# Reshaping an antibody against Sorting nexin-3

The starting design is an antibody Fv whose heavy chain (HC) and light chain (LC) both rest on fungal Sorting nexin-3. Residues are numbered sequentially along each chain.

Target: MEASPKKPEALQRPDIKQQSFAEIYGVPENFLEIEVRSPQTHGIARKMYTDYEIVCRTNIPVFKLKSSVVRRRYSDFECFREILERESTRVSIPSLPGKVFTNRFSDEVIEARREGLEKFLQTVAGHPLLQTGSKVLCAFIQDPQWDKNQWI

Starting design: VH: QVHLVQSGAEVKKPGASVKVSCKASGYTFTRFYIHWVRQAPGQRLEWMGWIYPGSGETRYSQKFQDRVTITRDTSASTAYMELSSLRSEDTAVYYCALVLNAGGLFTGTIWGQGTMVTVSS VL: DIVMTQSPDSLAVSLGERATINCKSSQNLFHSQFGLNALAWYQQKPGQPPKLLFYWASFRASGVPDRFSGSGSGTDFTLTISSLQAEDVAVYYCHQYYSDPRTFGGGTKVEIK

In silico complex, binder last:
């Protein structure tokens, strides 16, 4: 078997015509990208509200989808934070951007909320104790059929 | 797919400079830090600094601060590390690494393939 | 600068047996804002970049096999491979990201006995 002292490193590259990028660089390690974007104001008069697009791209298994887009309004974030806080005994849940009752459809208010909601969501979605301990986290971020009444 | 692709190996003489590129793809380039880390043969990994591509803000290790410059080109989704006044002890593999976070909370890293820089007379 | 000290420098373990790697930091790595220790473990094979195994000391990165575990807090941390496999032959590094400059341990080379 060892007629030659060692098989040369010409142990063949198997059929190497096509190595995927993942095979060259390995499977990406932990990855989580959260964006809150694209505010839209809906409804007329007293029924007006603004919602935001939540974009999630991830390989973290707690998140059921590798890529997702859903829309949520500020009151959905309020409900989500309350549920998270009840679920979490060891993690201090950050504050949401404050409520605004005047000029709440101005570009300035909408953008300030977008930025604050993005930071809030990035922090809670990235927290490993919330990832493992929260049932609501994935649903809020990824489920287009999310219904806050099912979580009360 | 998120990945970082670095420029090819370089051979340099003492006193020269080297500029290594790191092209990013598959994510929002301006939202995450790029770190530069080197590893001399048989030695531990050594952090050199970082850039936040959205602002261009940098932080350098004090060891390299006089010789390293980290830059980026946002239109090309590419970060650069330039090391000047090269010495033989700068012979190493130079890595760029995407350091991910959410709201300041570390969530992971993705590494480039590495760039061998050899400094010899 | 936070000094990271690993032990042992090298470790030879029979297939299927337990490998234990220790890391000590010169300062407490507990990040009070998050309630987590700012410590990562990396695996590096020859000619490859490092691969993240654990972050915040004990949280498994995506795709890391269950035989790996990370533990510890404060200044003392441990990486354990409960049943060594052939593909686990590598150098393992601990890494602190509590403060700049970010620093790495000296590495632990794991080999099959």
């Amino acid at each position: 078997m060892e007629a030659s002292p060692k098989k040369p490193e010409a142990l063949q590259r198997p059929d190497i015509k096509q190595q995927s990028f993942a095979e060259i660089y390995g499977v990406p390690e932990n990855f989580l990208e959260i964006e809150v974007r694209s505010p839209q104001t809906h409804g007329i008069a007293r029924k007006m509200y603004t919602d935001y697009e939540i974009v999630c791209r991830t390989n973290i298994p707690v998140f059921k989808l590798k890529s997702s887009v859903v829309r949520r309004r500020y009151s959905d974030f309020e409900c989500f934070r309350e549920i998270l806080e009840r679920e979490s005994t060891r993690v201090s849940i950050p504050s949401l951007p404050g409520k605004v009752f005047t000029n709440r459809f101005s570009d300035e208010v909408i953008e300030a909320r977008r930025e604050g909601l993005e930071k809030f969501l990035q922090t809670v979605a990235g927290h490993p104790l919330l990832q493992t301990g929260s049932k609501v986290l994935c649903a809020f971020i990824q489920d287009p059929q999310w219904d806050k009444n099912q979580w009360i | 797919q998120v990945h970082l692709v670095q420029s090819g190996a370089e051979v340099k003489k003492p006193g020269a400079s080297v500029k290594v590129s790191c092209k990013a793809s598959g994510y929002t380039f301006t939202r995450f830090y790029i770190h530069w880390v080197r590893q001399a043969p048989g030695q531990r990994l050594e952090w050199m600094g970082w850039i936040y591509p959205g602002s261009g803000e940098t932080r350098y290790s004090q060891k390299f601060q006089d010789r390293v410059t980290i830059t980026r080109d946002t239109s090309a989704s590419t970060a650069y590390m330039e090391l000047s006044s090269l010495r033989s002890e700068d012979t190493a593999v130079y890595y760029c690494a995407l350091v991910l976070n959410a709201g300041g909370l570390f969530t992971g890293t993705i590494w480039g393939q590495g760039t061998m820089v050899t400094v010899s007379s | 600068d936070i000094v990271m000290t690993q032990s042992p420098d090298s470790l030879a373990v029979s297939l299927g047996e337990r490998a234990t790697i220790n890391c000590k930091s010169s300062q407490n790595l507990f990040h009070s804002q998050f309630g987590l220790n700012a410590l990562a473990w990396y695996q590096q094979k020859p000619g490859q970049p490092p691969k993240l195994l654990f972050y915040w000391a004990s949280f498994r990165a995506s795709g890391v096999p269950d035989r790996f575990s990370g533990s510890g807090s404060g200044t003392d941390f441990t990486l354990t491979i409960s049943s060594l496999q052939a593909e686990d032959v590598a150098v393992y590094y601990c890494h602190q990201y509590y403060s700049d400059p970010r620093t790495f341990g000296g590495g632990t080379k794991v080999e099959i006995k």

The HC's first CDR lies across the target's F31, E33 and E35, while its third reaches from N30 and F31 to the helix carrying Q122 and G126. The LC covers target E29, N30 and H127 through L129. Every structure and outcome here is computed, and none is measured. Each mutant is compared with the baseline, the best design so far.

## 1. What do HC G104->P and LC G35->N do together?

Neither glycine touches the target consistently. The calculation favors this mutant, and both replacements enter the baseline. In a shifted pose, HC P104 meets target T123 and LC N35 meets L129, though LC L52 loses its backbone hydrogen bond to E29. Added contact and stiffer loops may help, but neither replacement can be credited alone.

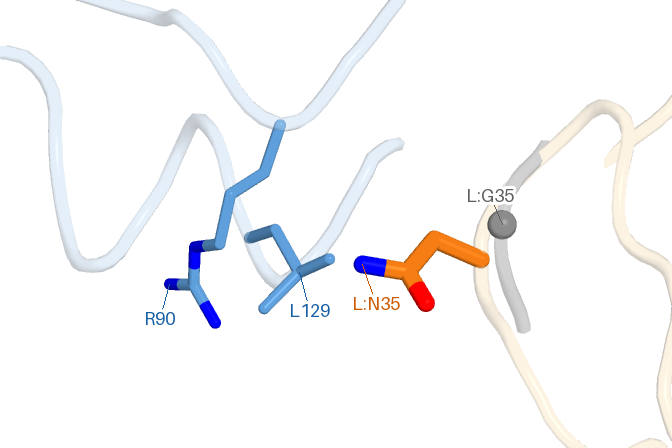
LC G35->N near target R90 and L129, with the old side chain gray, the new one orange and target residues blue. Each close-up shows one of several predicted models, with close polar atoms joined by dashes; the text follows the consensus of the predictions, so the two can differ.

## 2. How do HC Y27->Q and HC G103->A fare?

Y27 rests against target F31, and G103 only grazes Q122 and T123. The pair is strongly disfavored by the calculation, which finds no reliable pose. Losing an aromatic partner for F31 could be responsible, as could crowding at the glycine.

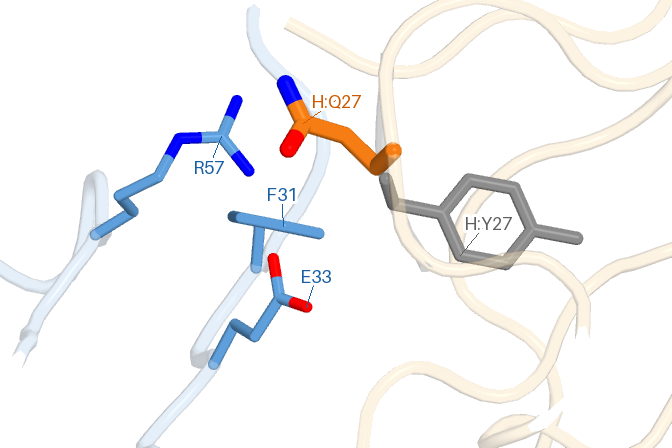
HC Y27->Q overlaid on the baseline pose, with target F31, E33 and R57.

## 3. What follows from HC L105->E with LC A61->V?

HC L105 lies against target T123, G126 and H127, while LC A61 touches N30. The mutant is predicted to destabilize the complex greatly, and its placement is uncertain. Burying a charge where leucine sat is a plausible cost, although the valine's share is unknown.

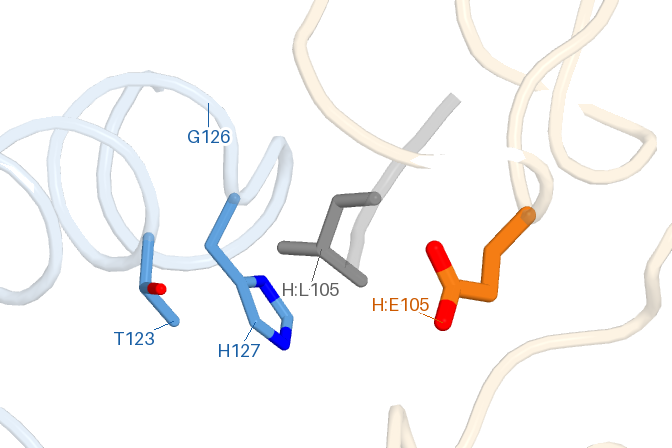
HC L105->E overlaid on the baseline pose, with target T123, G126 and H127.

## 4. What about HC G26->A with LC S62->E?

HC G26 hydrogen-bonds through its backbone to target R57, and LC S62 bonds to N30 and the backbone of N59. The calculation disfavors the pair. As the pose shifts, LC E62 keeps the N30 bond, touches E29 and P61, and gains a backbone bond with E29. The bonds to R57 and N59 disappear, which may outweigh those gains.

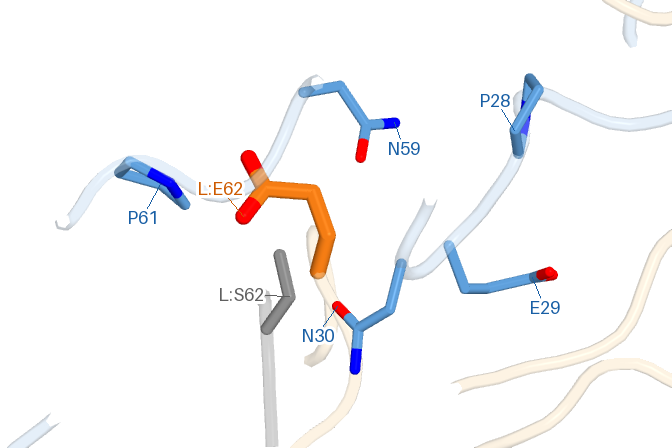
LC S62->E with target P28, E29, N30, N59 and P61.

## 5. What does HC L100->A change?

L100, in the third CDR, presses on target F31. Shortening it is predicted to destabilize the complex substantially. Alanine still reaches F31 and makes a backbone bond with L32, but the pose moves, separating HC T107 from target N30 and G126, and HC L105 from H127. Leucine's bulk probably helps seat the whole loop.

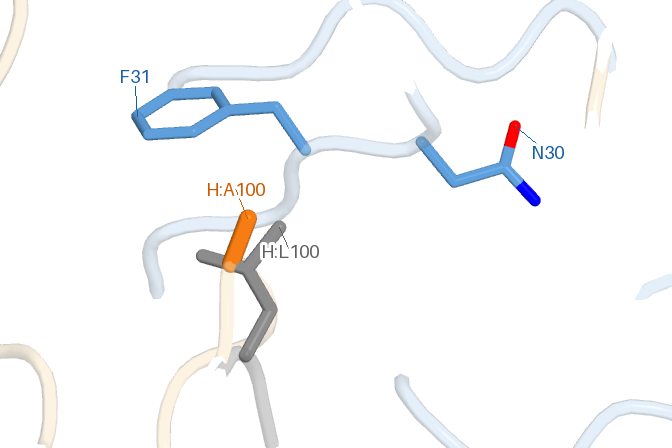
HC L100->A with target N30 and F31, the old binder overlaid on the new pose.

## 6. How does LC A61->L play out?

A61, in the second CDR, touches target N30. The calculation strongly favors leucine, which joins the baseline. It covers both E29 and N30, and in the adjusted pose HC R31 gains a salt bridge to target E33 and a bond to the I34 backbone, while HC F32 reaches F31. Some contacts go, including LC N35 with L129. The longer side chain seems to fill spare room and reseat the HC.

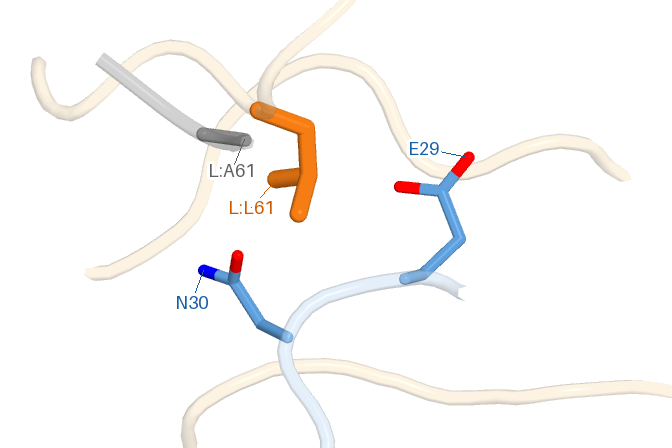
LC A61->L with target E29 and N30.

## 7. What happens with HC L100->E and HC N101->Y?

L100 now contacts target E29, N30 and F31 and pairs its backbone with L32, which N101 also touches. This mutant is heavily disfavored by the calculation and has no dependable pose. A negative charge beside E29 and an oversized neighbor are both possible causes.

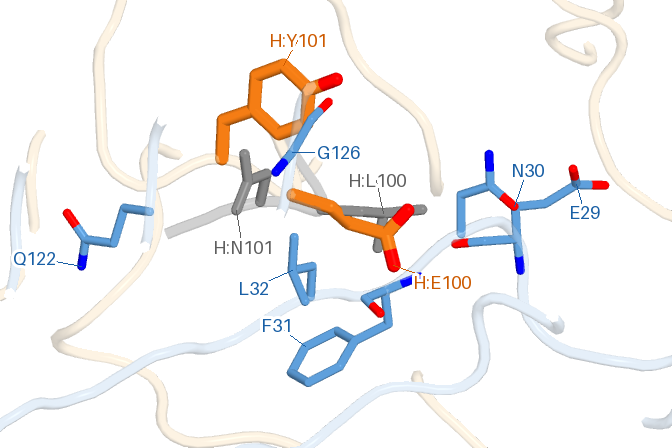
HC L100->E and N101->Y overlaid on the baseline pose, with target E29 through L32, Q122 and G126.

## 8. What is the effect of HC F32->I?

The phenylalanine spans target F31, L32 and E33. A large destabilization of the complex is predicted, with no trustworthy pose to inspect. Isoleucine is also hydrophobic, so the ring's flat shape and reach probably matter.

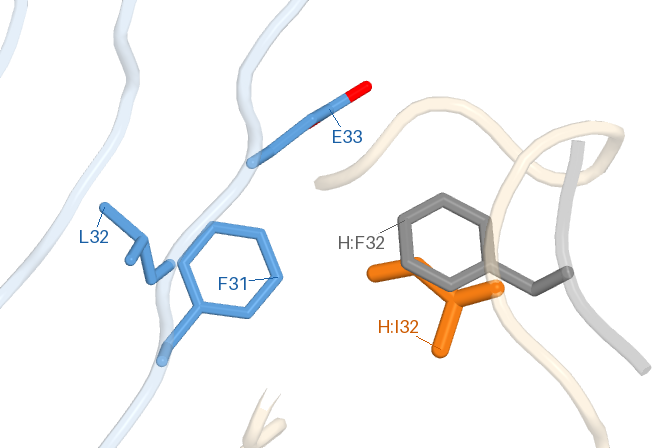
HC F32->I with target F31, L32 and E33.

## 9. Where do HC F32->T and HC L100->V lead?

Both original residues lean on target F31, with F32 extending to E33 and L100 to E29. The calculation disfavors the combination. In the shifted pose, T32 has no lasting contact, V100 retains only F31, and HC R31 loses its bonds to E33 and I34. The smaller side chains likely underfill the site, but the contacts don't explain why the penalty is milder than for F32->I alone.

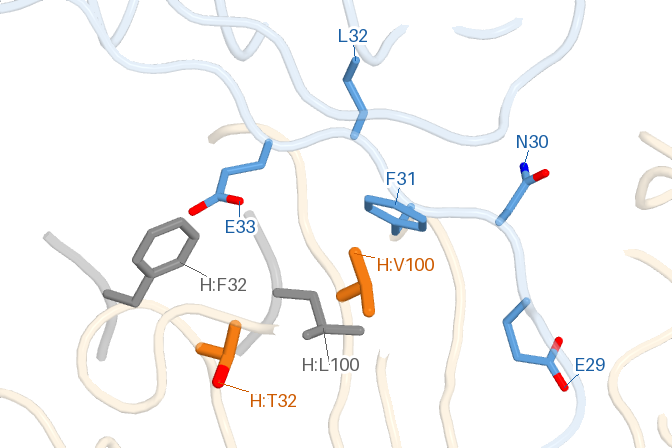
HC L100->V and F32->T with target E29 through E33.

## 10. What comes of HC N101->A?

N101 sits against target L32. Its replacement is predicted to destabilize the complex sharply. Alanine loses that contact, the pose shifts, and HC L100 and A102 both lose their backbone bonds to L32. Asparagine may hold the loop in the shape this pairing requires.

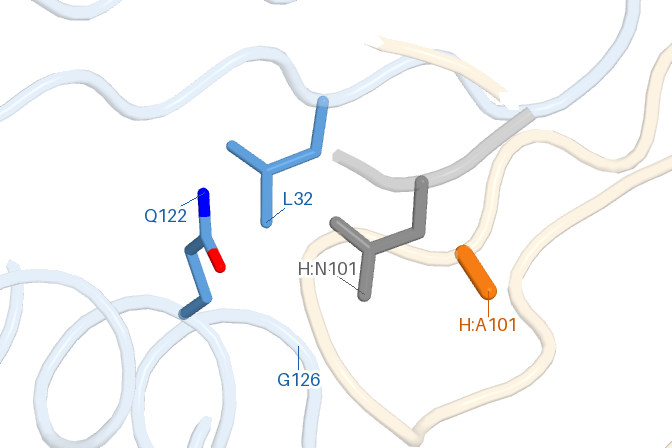
HC N101->A with target L32, Q122 and G126.

## 11. How does LC L36->Y fare?

L36, in the first CDR, nestles against target H127 and P128. Tyrosine is strongly disfavored by the calculation. No convincing pose emerges, so it is only a guess that the longer, rigid side chain lacks room.

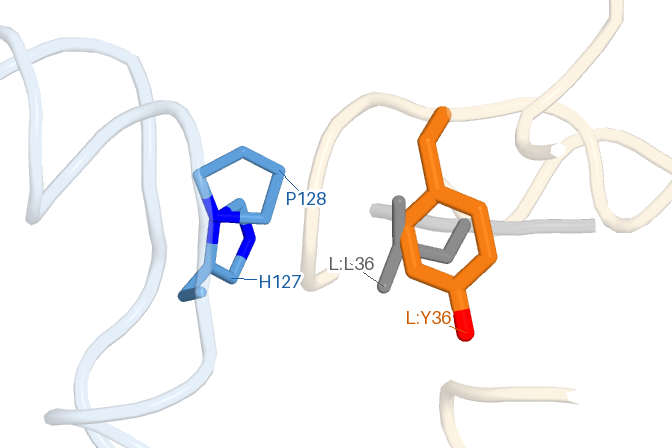
LC L36->Y with target H127 and P128.

## 12. What do HC P104->A and HC L105->M do?

P104 contacts target Q122 and T123, and L105 covers T123, G126 and H127. The pair is predicted to destabilize the complex. With the pose shifted, A104 only brushes T123, and M105 keeps just G126 and H127. Thinner coverage of the helix or a floppier loop could explain this.

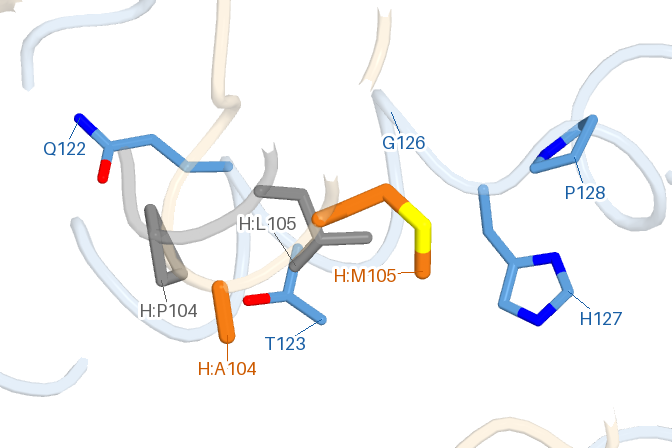
HC L105->M and P104->A with target Q122, T123, G126, H127 and P128.

## 13. And HC L105->F on its own?

Here only the leucine over target T123, G126 and H127 changes. The calculation disfavors the mutant. Phenylalanine keeps those partners and adds P128, but the antibody adopts a different pose, suggesting that the ring fits the original arrangement poorly.

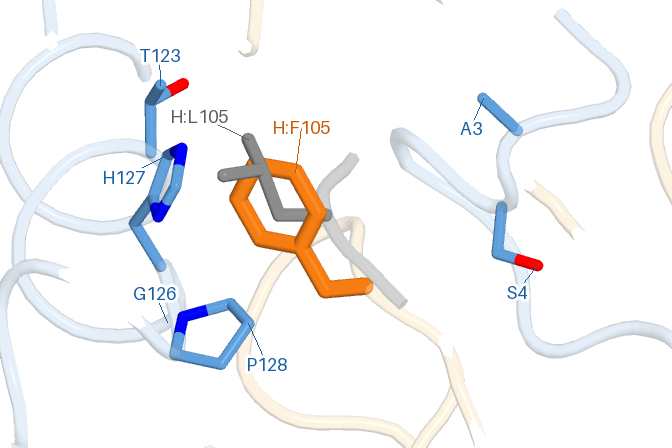
HC L105->F with target A3, S4, T123, G126, H127 and P128.

## 14. What does HC T28->I bring?

T28 hydrogen-bonds to target E33. Isoleucine is predicted to destabilize the complex severely, leaving the pose unresolved. It lacks threonine's hydroxyl, so it probably deprives the carboxylate of a polar partner.

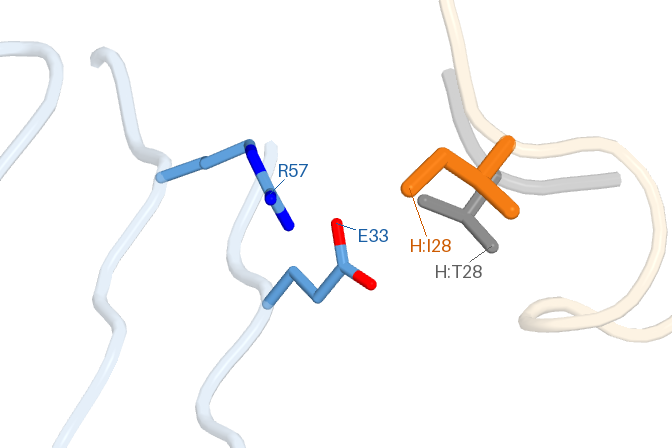
HC T28->I overlaid on the baseline pose, with target E33 and R57.

## 15. What results from HC Y27->H?

Y27 lies against target F31. Histidine is disfavored by a wide margin in the calculation. It makes no persistent contact, and as the pose shifts, HC V2 leaves F31 and HC R31 loses its salt bridge to E118. Like glutamine earlier, it may be too small and polar for this spot.

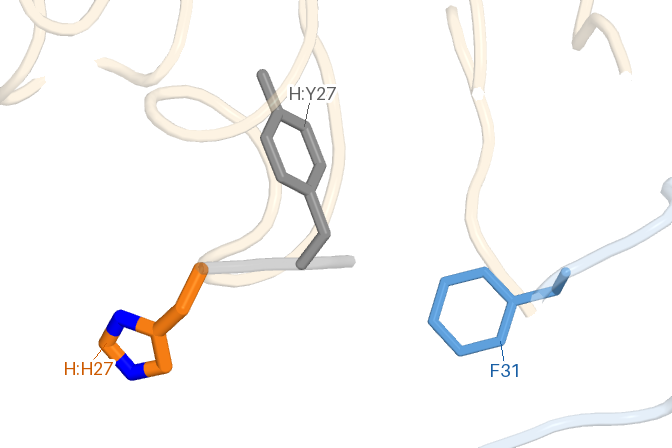
HC Y27->H with target F31.

## What the predictions favor

The best design carries HC G104->P, LC G35->N and LC A61->L. The calculation strongly favors it over the start and models its interface with confidence.

Final design: VH: QVHLVQSGAEVKKPGASVKVSCKASGYTFTRFYIHWVRQAPGQRLEWMGWIYPGSGETRYSQKFQDRVTITRDTSASTAYMELSSLRSEDTAVYYCALVLNAGPLFTGTIWGQGTMVTVSS VL: DIVMTQSPDSLAVSLGERATINCKSSQNLFHSQFNLNALAWYQQKPGQPPKLLFYWASFRLSGVPDRFSGSGSGTDFTLTISSLQAEDVAVYYCHQYYSDPRTFGGGTKVEIK

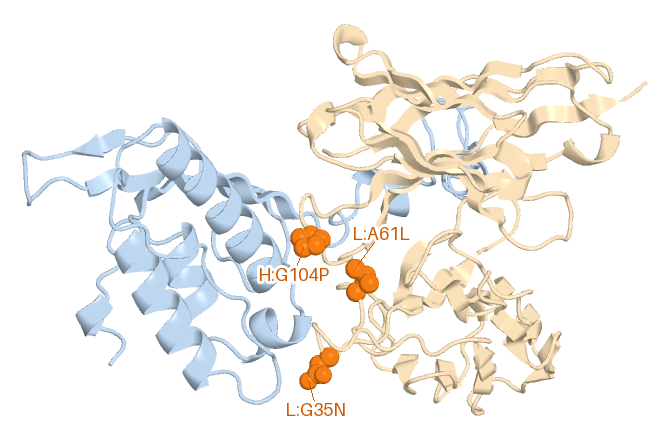
The final complex, with the target pale blue, the binder pale orange and side chains that differ from the start as orange spheres.

The predicted interface centers on target E29 through E33. Around F31, the calculation favors substantial hydrophobic side chains: aromatic HC Y27 and F32, and leucine at HC 100. HC N101 appears to support backbone pairing with target L32. Target E33 is met by polar partners, the hydroxyl of HC T28 and the positive charge of HC R31, which also reaches E118. Over E29 and N30, leucine at LC 61 gives the clearest single gain.

The target's Q122 through P128 patch seems to suit a snug nonpolar fit from HC P104, HC L105 and LC L36. Proline was favored alongside LC N35, which ends up bonded to the target's R90 backbone, so their separate value is unknown.

The predictions argue against shrinking the side chains around target F31 and L32, removing the hydroxyl beside E33, or putting aromatic rings at HC 105 and LC 36. Glutamate at HC 100 or 105 also looks risky, though each was tried only in a pair.